# Shaping a minibinder against a DUF3168 protein

Our target was a DUF3168 domain-containing protein from Pseudomonadota: MTYEKIREMIITRMLEFTGIDQKRIDYQNPGQRFEPPAEGIWCRLTIETARPVVRGLCQPQARVPGNIIIQCFDRAISQTPTVALIRLADAFTEHFQFWESGSLLCREAQLINVGAGASVGNPSGSGYTQANVQIYFIAG

We began with this 66-residue minibinder: SRETMKRIAEKLGDAFKNDPDKLKDQSESVLEQYLKAQGGNVSPEDEAFYREAFQEVLDRVKRENQ

Backbone model:
């Protein structure tokens, strides 16, 4: 499975998600400008792939491990309850955890980097609270 | 692919079966994101097919909400 195919399958799965407006999701497509909304929760999708892992003794089969990372953001001064951010992260977990499509196999999801506050030293990132979902996958 | 976009259109129709305005808005957003993700590698024929698939679902949902 090619890296291009892995990205296409994951993006297609994200396009099926209805838990947040699609305009609020930064897919990070090349050439696409994304402007974070002035109010409300928005998300960023990142796909990380690692070195292929060889399986099999007689006919080695390369598999590509990786992670789907979904960062969910809200402004730190937002009146939105923190539970709304966590609920969205849970919805992403349900959507992706153990999802399978052909040779792409998602596994455990983990909620990481939950916290309030600005990123120190990042002028454009100041004032956000995040909840991040990381979903492990292996692609054959 | 054509099958993939038809499946997504039907899923959006089911999710927003009681809200045709929201269905239209989300369908436009989904198509825009997909076309951007493909980086201009979608033929005019395929793009027309996708737009028609979303429009057929939208028309059906509008009729069901009359």

The site on the target offered hydrophobic I11 and L15 along a helix, the acids E16 and D21, polar T18 and Q22, and a loop carrying Y27, N29 and Q32. The binder faced it with helices 1 and 2, and every mutation below was made in the binder. All structures and binding effects here were model predictions, and experiments might show otherwise.

## The surface around target L15, T18 and Q22

The first candidate combined L12M, Q26Y and K36Y. Binder L12 had grazed target T18, Q26 had met D21 and hydrogen-bonded to the Q22 backbone, and K36 had rested on Q32. Against the starting design, the trio likely lost on binding. M12 lay against target E16 and T18, Y36 stayed on Q32, and Y26 spread over T18, I20 and D21, bonding to the D21 backbone instead. The added bulk may not have repaid the lost Q22 bond.

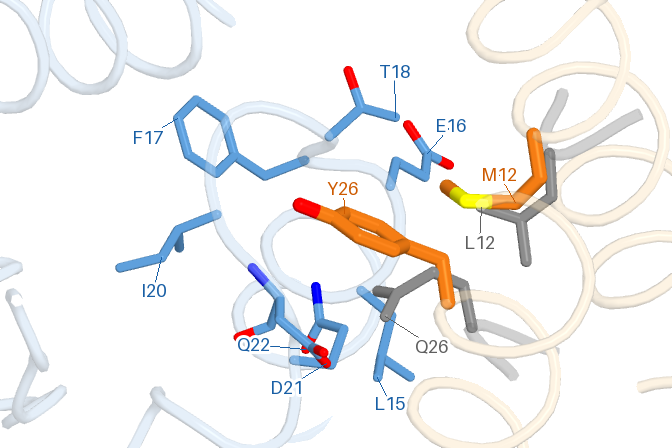
Q26Y and L12M near target E16, T18, I20 and D21, with old side chains gray, new ones orange and target residues blue. In every panel, a dashed line is a polar contact in that particular model; some don't hold up in repeat predictions, and the text doesn't count them.

Next came F16S and Q33I. Binder F16 had leaned on target T18, while Q33 had touched Y27 and hydrogen-bonded to Q32 and the backbones of Q22 and I25. This binder was predicted to stick about as well as the starting design, which we kept. S16 made no lasting contact, and I33 met target L15 and Y27, its backbone bonding to N29. New hydrophobic contact perhaps offset the losses.

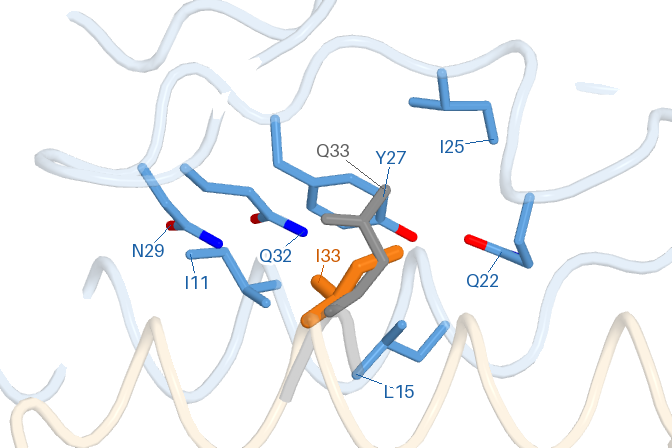
Q33I among target L15, Y27, N29 and Q32.

V30K changed a helix 2 valine that had nestled against target L15 and Q22. Predicted binding deteriorated sharply versus the starting design. No reliable pose emerged, plausibly because a long, charged side chain could not settle in a snug spot beside a leucine.

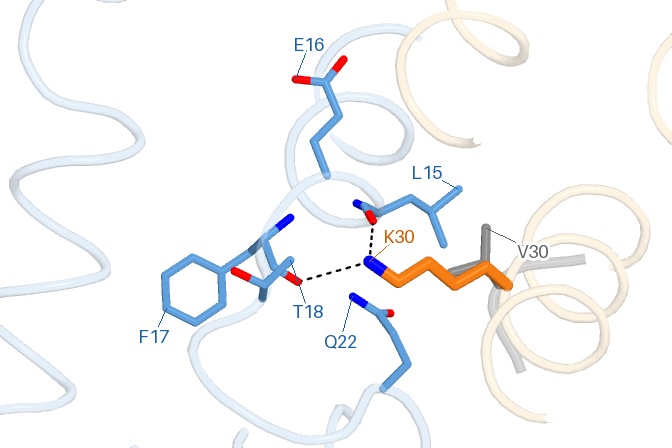
V30K beside target L15 and Q22.

K22L and A37G altered a lysine that had formed a salt bridge with target D21 and an alanine that had sat on I11. The computed affinity trailed far behind that of the starting design. L22 had no stable partner, and G37 only brushed target N29. Either lost contact could have mattered, as could glycine's tendency to loosen a helix.

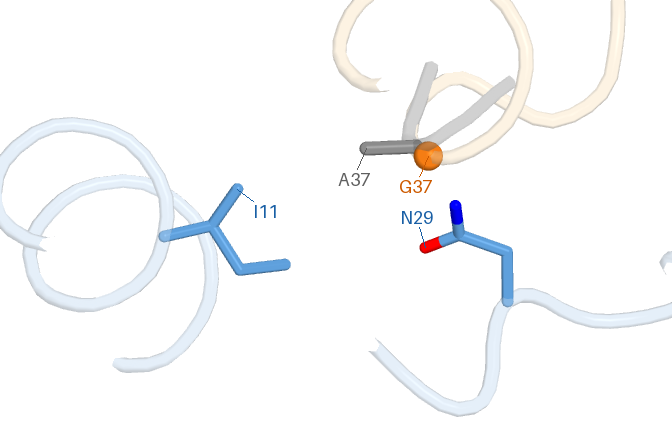
A37G with target I11 and N29.

F16L and V30M revisited the binder residues touching target T18 and the L15–Q22 patch, respectively. Against the starting design, this pair likely lost heavily on binding. L16 let go of T18, M30 kept only L15, and binder T4 left target T12. Methionine may have been too long for the valine's seat, though its effect was not isolated.

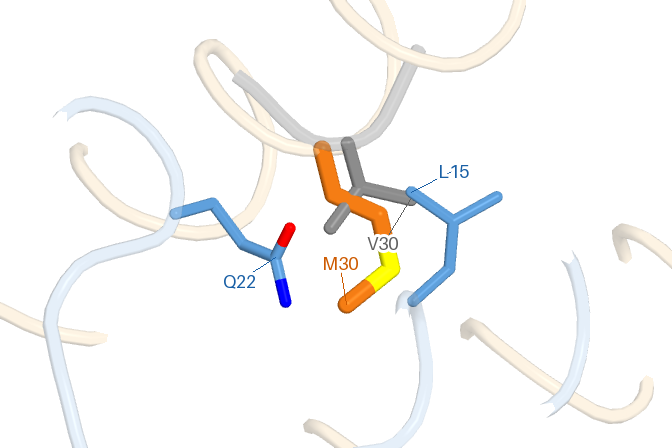
V30M next to target L15 and Q22.

L12Q put an amide where leucine had skimmed target T18. The resulting binder was expected to hold about as well as the starting design, so the mutation was not retained. Q12 hydrogen-bonded to the target's L15 backbone, and binder S29 reached target Q22. The new bond may have just covered the cost of stripping water from the amide.

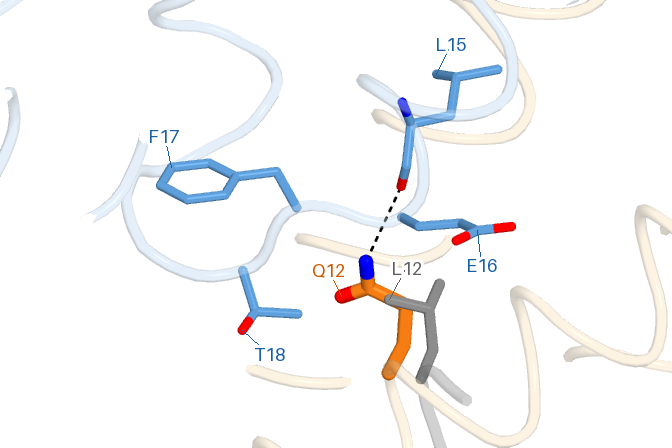
L12Q alongside target L15, E16, F17 and T18.

Then came T4R, K22E and V30F, at positions that had contacted target T12, D21 and the L15–Q22 patch, respectively. Modelled binding fell steeply from that of the starting design. The binder adopted a different pose, with R4 on target F98, F30 on F98 and L105, and E22 unpartnered. A bulky ring and an acid facing D21 could each have disfavored the original site.

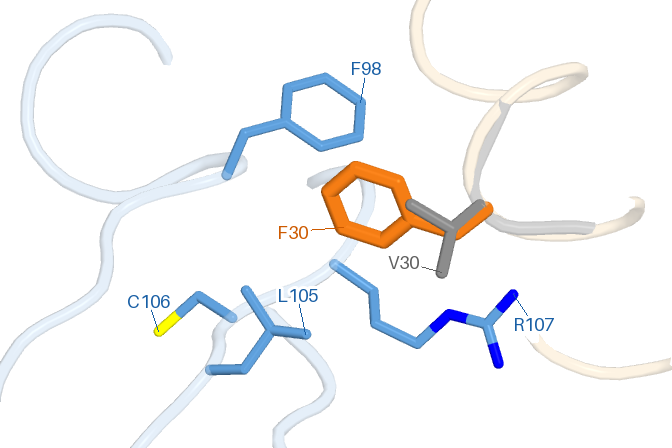
V30F near target F98 and L105, with the old binder laid onto the new pose.

## The target helix from E8 to E16

S1N and F16V changed a loop serine with no regular target contact and the phenylalanine on target T18. The predicted affinity trailed that of the starting design. Neither new residue engaged the target, and binder T4 slipped off target T12. Losing the ring was a plausible cause, provided Q33I had compensated for it in the earlier F16S candidate.

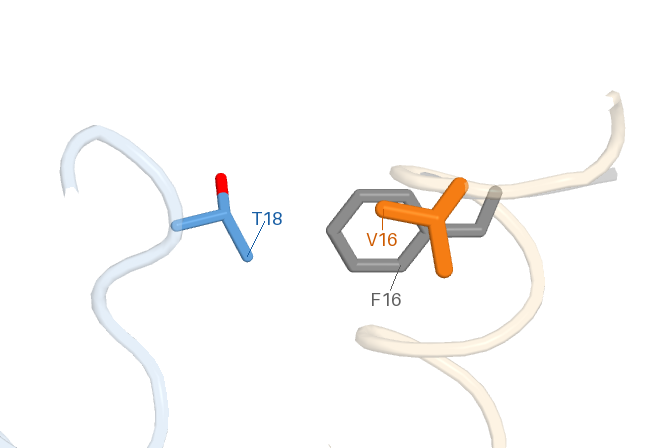
F16V and target T18.

I8V and A37S changed residues lying against target E16 and I11, respectively. Against the starting design, the pair likely won on binding, and it became the best design so far. Both contacts survived, and binder Q38 gained a hydrogen bond to target E8. Subtle changes in size may have let the helices settle better, but neither mutation could be credited alone.

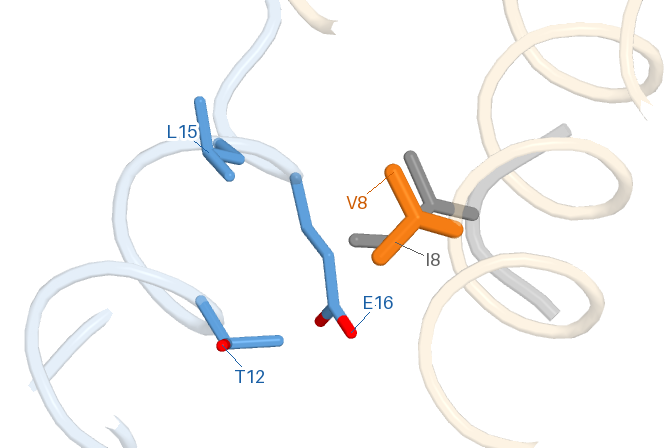
I8V near target T12, L15 and E16.

On that background, V30F alone replaced the valine seated against target L15 and Q22. This binder was predicted to stick far worse than the best design so far. It could not be placed with confidence, suggesting that hydrophobicity was insufficient here and that the side chain also had to be compact.

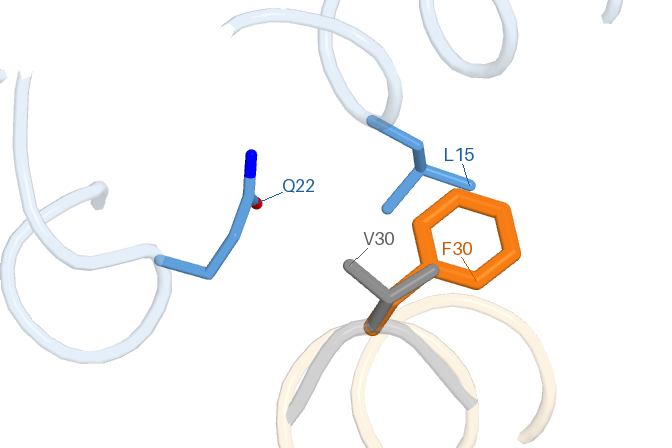
V30F by target L15 and Q22, with the variant laid onto the earlier design's pose.

D25S and Q38M followed. Binder D25 had paired with target K23 while lying near the like-charged D21, and Q38 had bonded to E8. Computed binding deteriorated versus the best design so far. S25 lost touch with the target, and M38 merely rested on E8. Binder Q33 also shed its hydrogen bonds, although Q26 and S37 gained bonds to target D21 and N29. The polar losses apparently outweighed the gains.

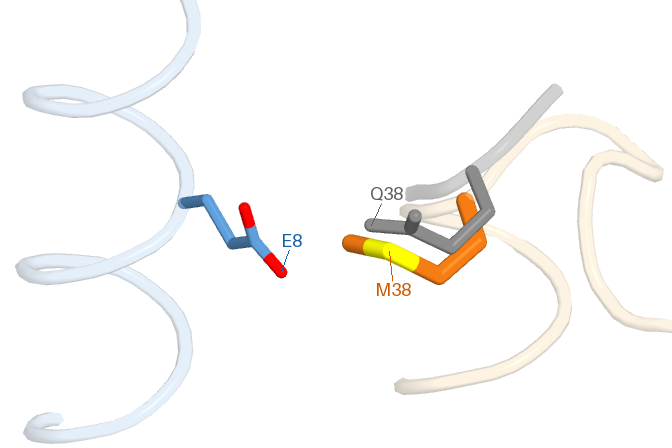
Q38M and target E8.

## The target stretch from D21 to Q32

Q33N shortened the glutamine that had touched target Y27 and bonded to Q32 and the Q22 and I25 backbones. Its predicted affinity exceeded that of the best design so far, and we carried it forward. N33 gave up I25, kept the other contacts, and added hydrogen bonds to the target's Q22 side chain and, through its own backbone, N29. Binder S29 also met Q22. The shorter amide probably let helix 2 fit more closely.

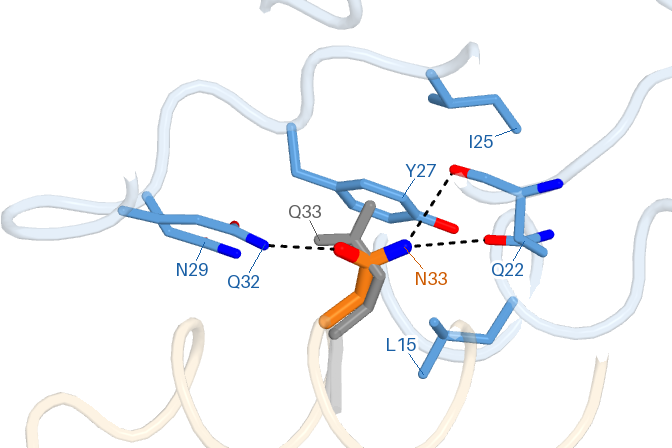
Q33N among target Q22, I25, Y27, N29 and Q32.

K36Q and S37Q replaced a lysine lying on target N29 and Q32 and a serine on I11. Against the best design so far, they likely lost on binding. Q36 hydrogen-bonded to target Q32 and Q37 to R7, but binder N33 lost its bonds to N29 and Q32. The glutamines may have made their own contacts at the expense of a more valuable network.

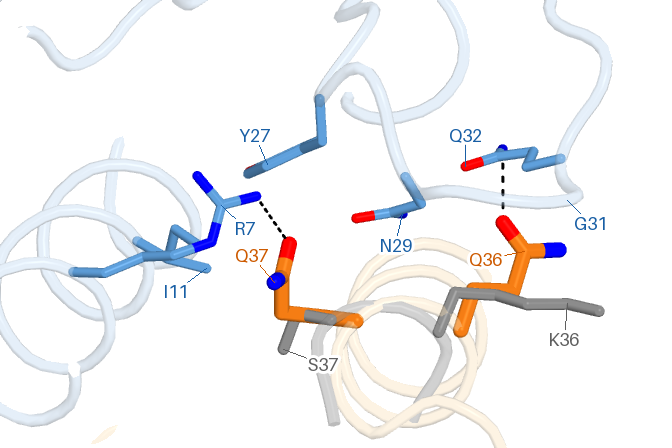
K36Q and S37Q with target R7, I11, N29 and Q32.

Q26Y and S29E came next. Binder Q26 had touched target D21 and bonded to the Q22 backbone, and S29 had rested against Q22. This binder was expected to hold far more weakly than the best design so far. Y26 shifted to target T18, while E29 bonded to the Q22 and K23 backbones but approached D21. Binder K22 lost its salt bridge to that aspartate. Charge repulsion and tyrosine's bulk were both plausible causes.

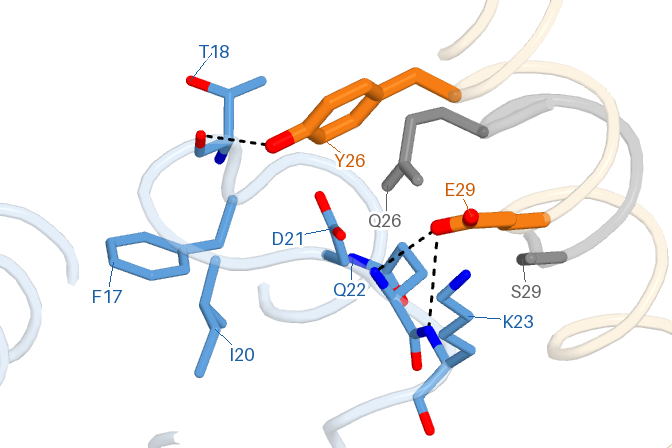
Q26Y and S29E near target T18, D21, Q22 and K23.

## Contacts across both binder helices

T4P, L12Q and D25E arrived together. Binder T4 had sat on target T12, L12 had grazed L15 and T18, and D25 had paired with K23 close to D21. Predicted binding improved over the best design so far, and all three were kept. P4 only brushed T12, Q12 bonded to the L15 backbone, and E25 held K23 without crowding D21. Binder V8 gained target L15, while K11 lost both its salt bridge with E16 and its proximity to the like-charged R13. Since L12Q alone had tied earlier, reduced repulsion may have contributed.

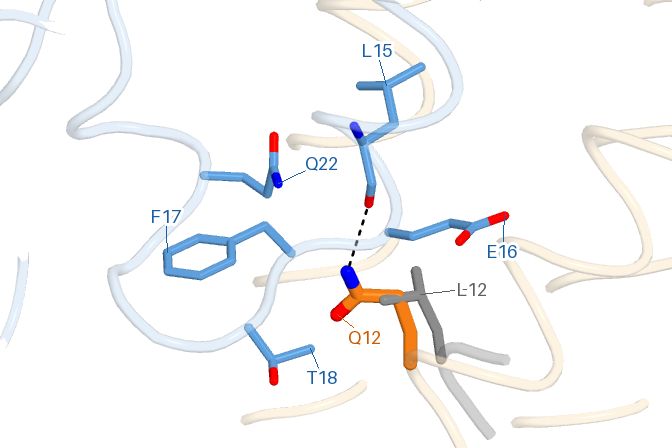
L12Q beside target L15, T18 and Q22.

Q12L and N33Q restored two starting residues, replacing the amides bonded to the target's L15 backbone and to its Q22 and Q32. The computed affinity trailed that of the best design so far. L12 made only glancing contact, Q33 bonded to target I25, N29 and Q32 but not Q22, and binder S29 left Q22. Given the earlier single mutations, the longer amide at position 33 was the likelier cause.

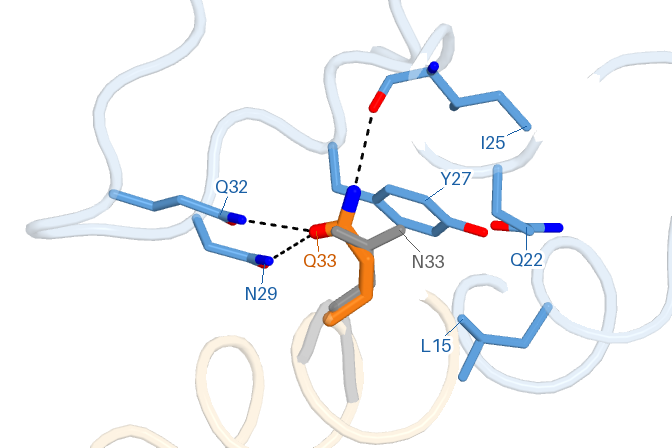
N33Q among target Q22, I25, Y27, N29 and Q32.

## The interface as a whole

The best design overall carried T4P, I8V, L12Q, D25E, Q33N and A37S. It was predicted to bind far better than the starting design, with a confidently modelled interface.

Its sequence was: SREPMKRVAEKQGDAFKNDPDKLKEQSESVLENYLKSQGGNVSPEDEAFYREAFQEVLDRVKRENQ

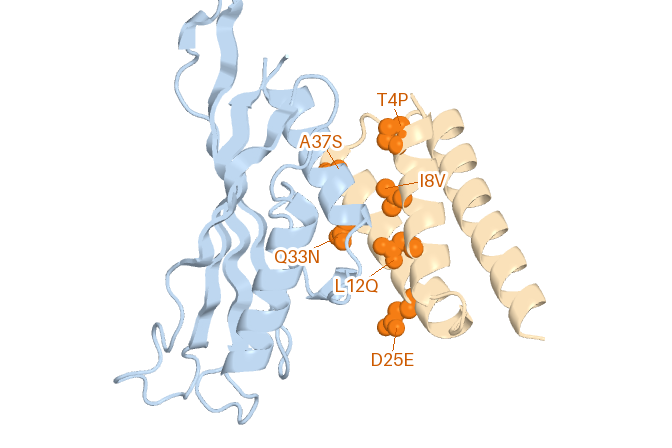
The final complex, with the target pale blue, the binder pale orange and side chains that differ from the start as orange spheres.

So what did this target want? Most clearly, the predictions favored a compact hydrophobic valine at binder position 30, against target L15 and Q22, and a short amide at 33, bonding to Q22 and the loop around Q32. Single mutations supported both.

The remaining preferences rested on combined mutations. On binder helix 2, the predictions favored K22 and E25 opposite target D21 and K23, glutamine at 26 for the Q22 backbone, and a small side chain at 37 against I11. On helix 1, they favored V8 against target L15 and E16 and, less firmly, F16 on T18, with glutamine at 12 at least tolerated.

They disfavored anything long, bulky or charged at binder position 30, along with candidates carrying tyrosine at 26, an acid at 29, or glycine or glutamine at 37. Extra hydrogen bonds did not reliably improve predicted binding when they displaced existing ones.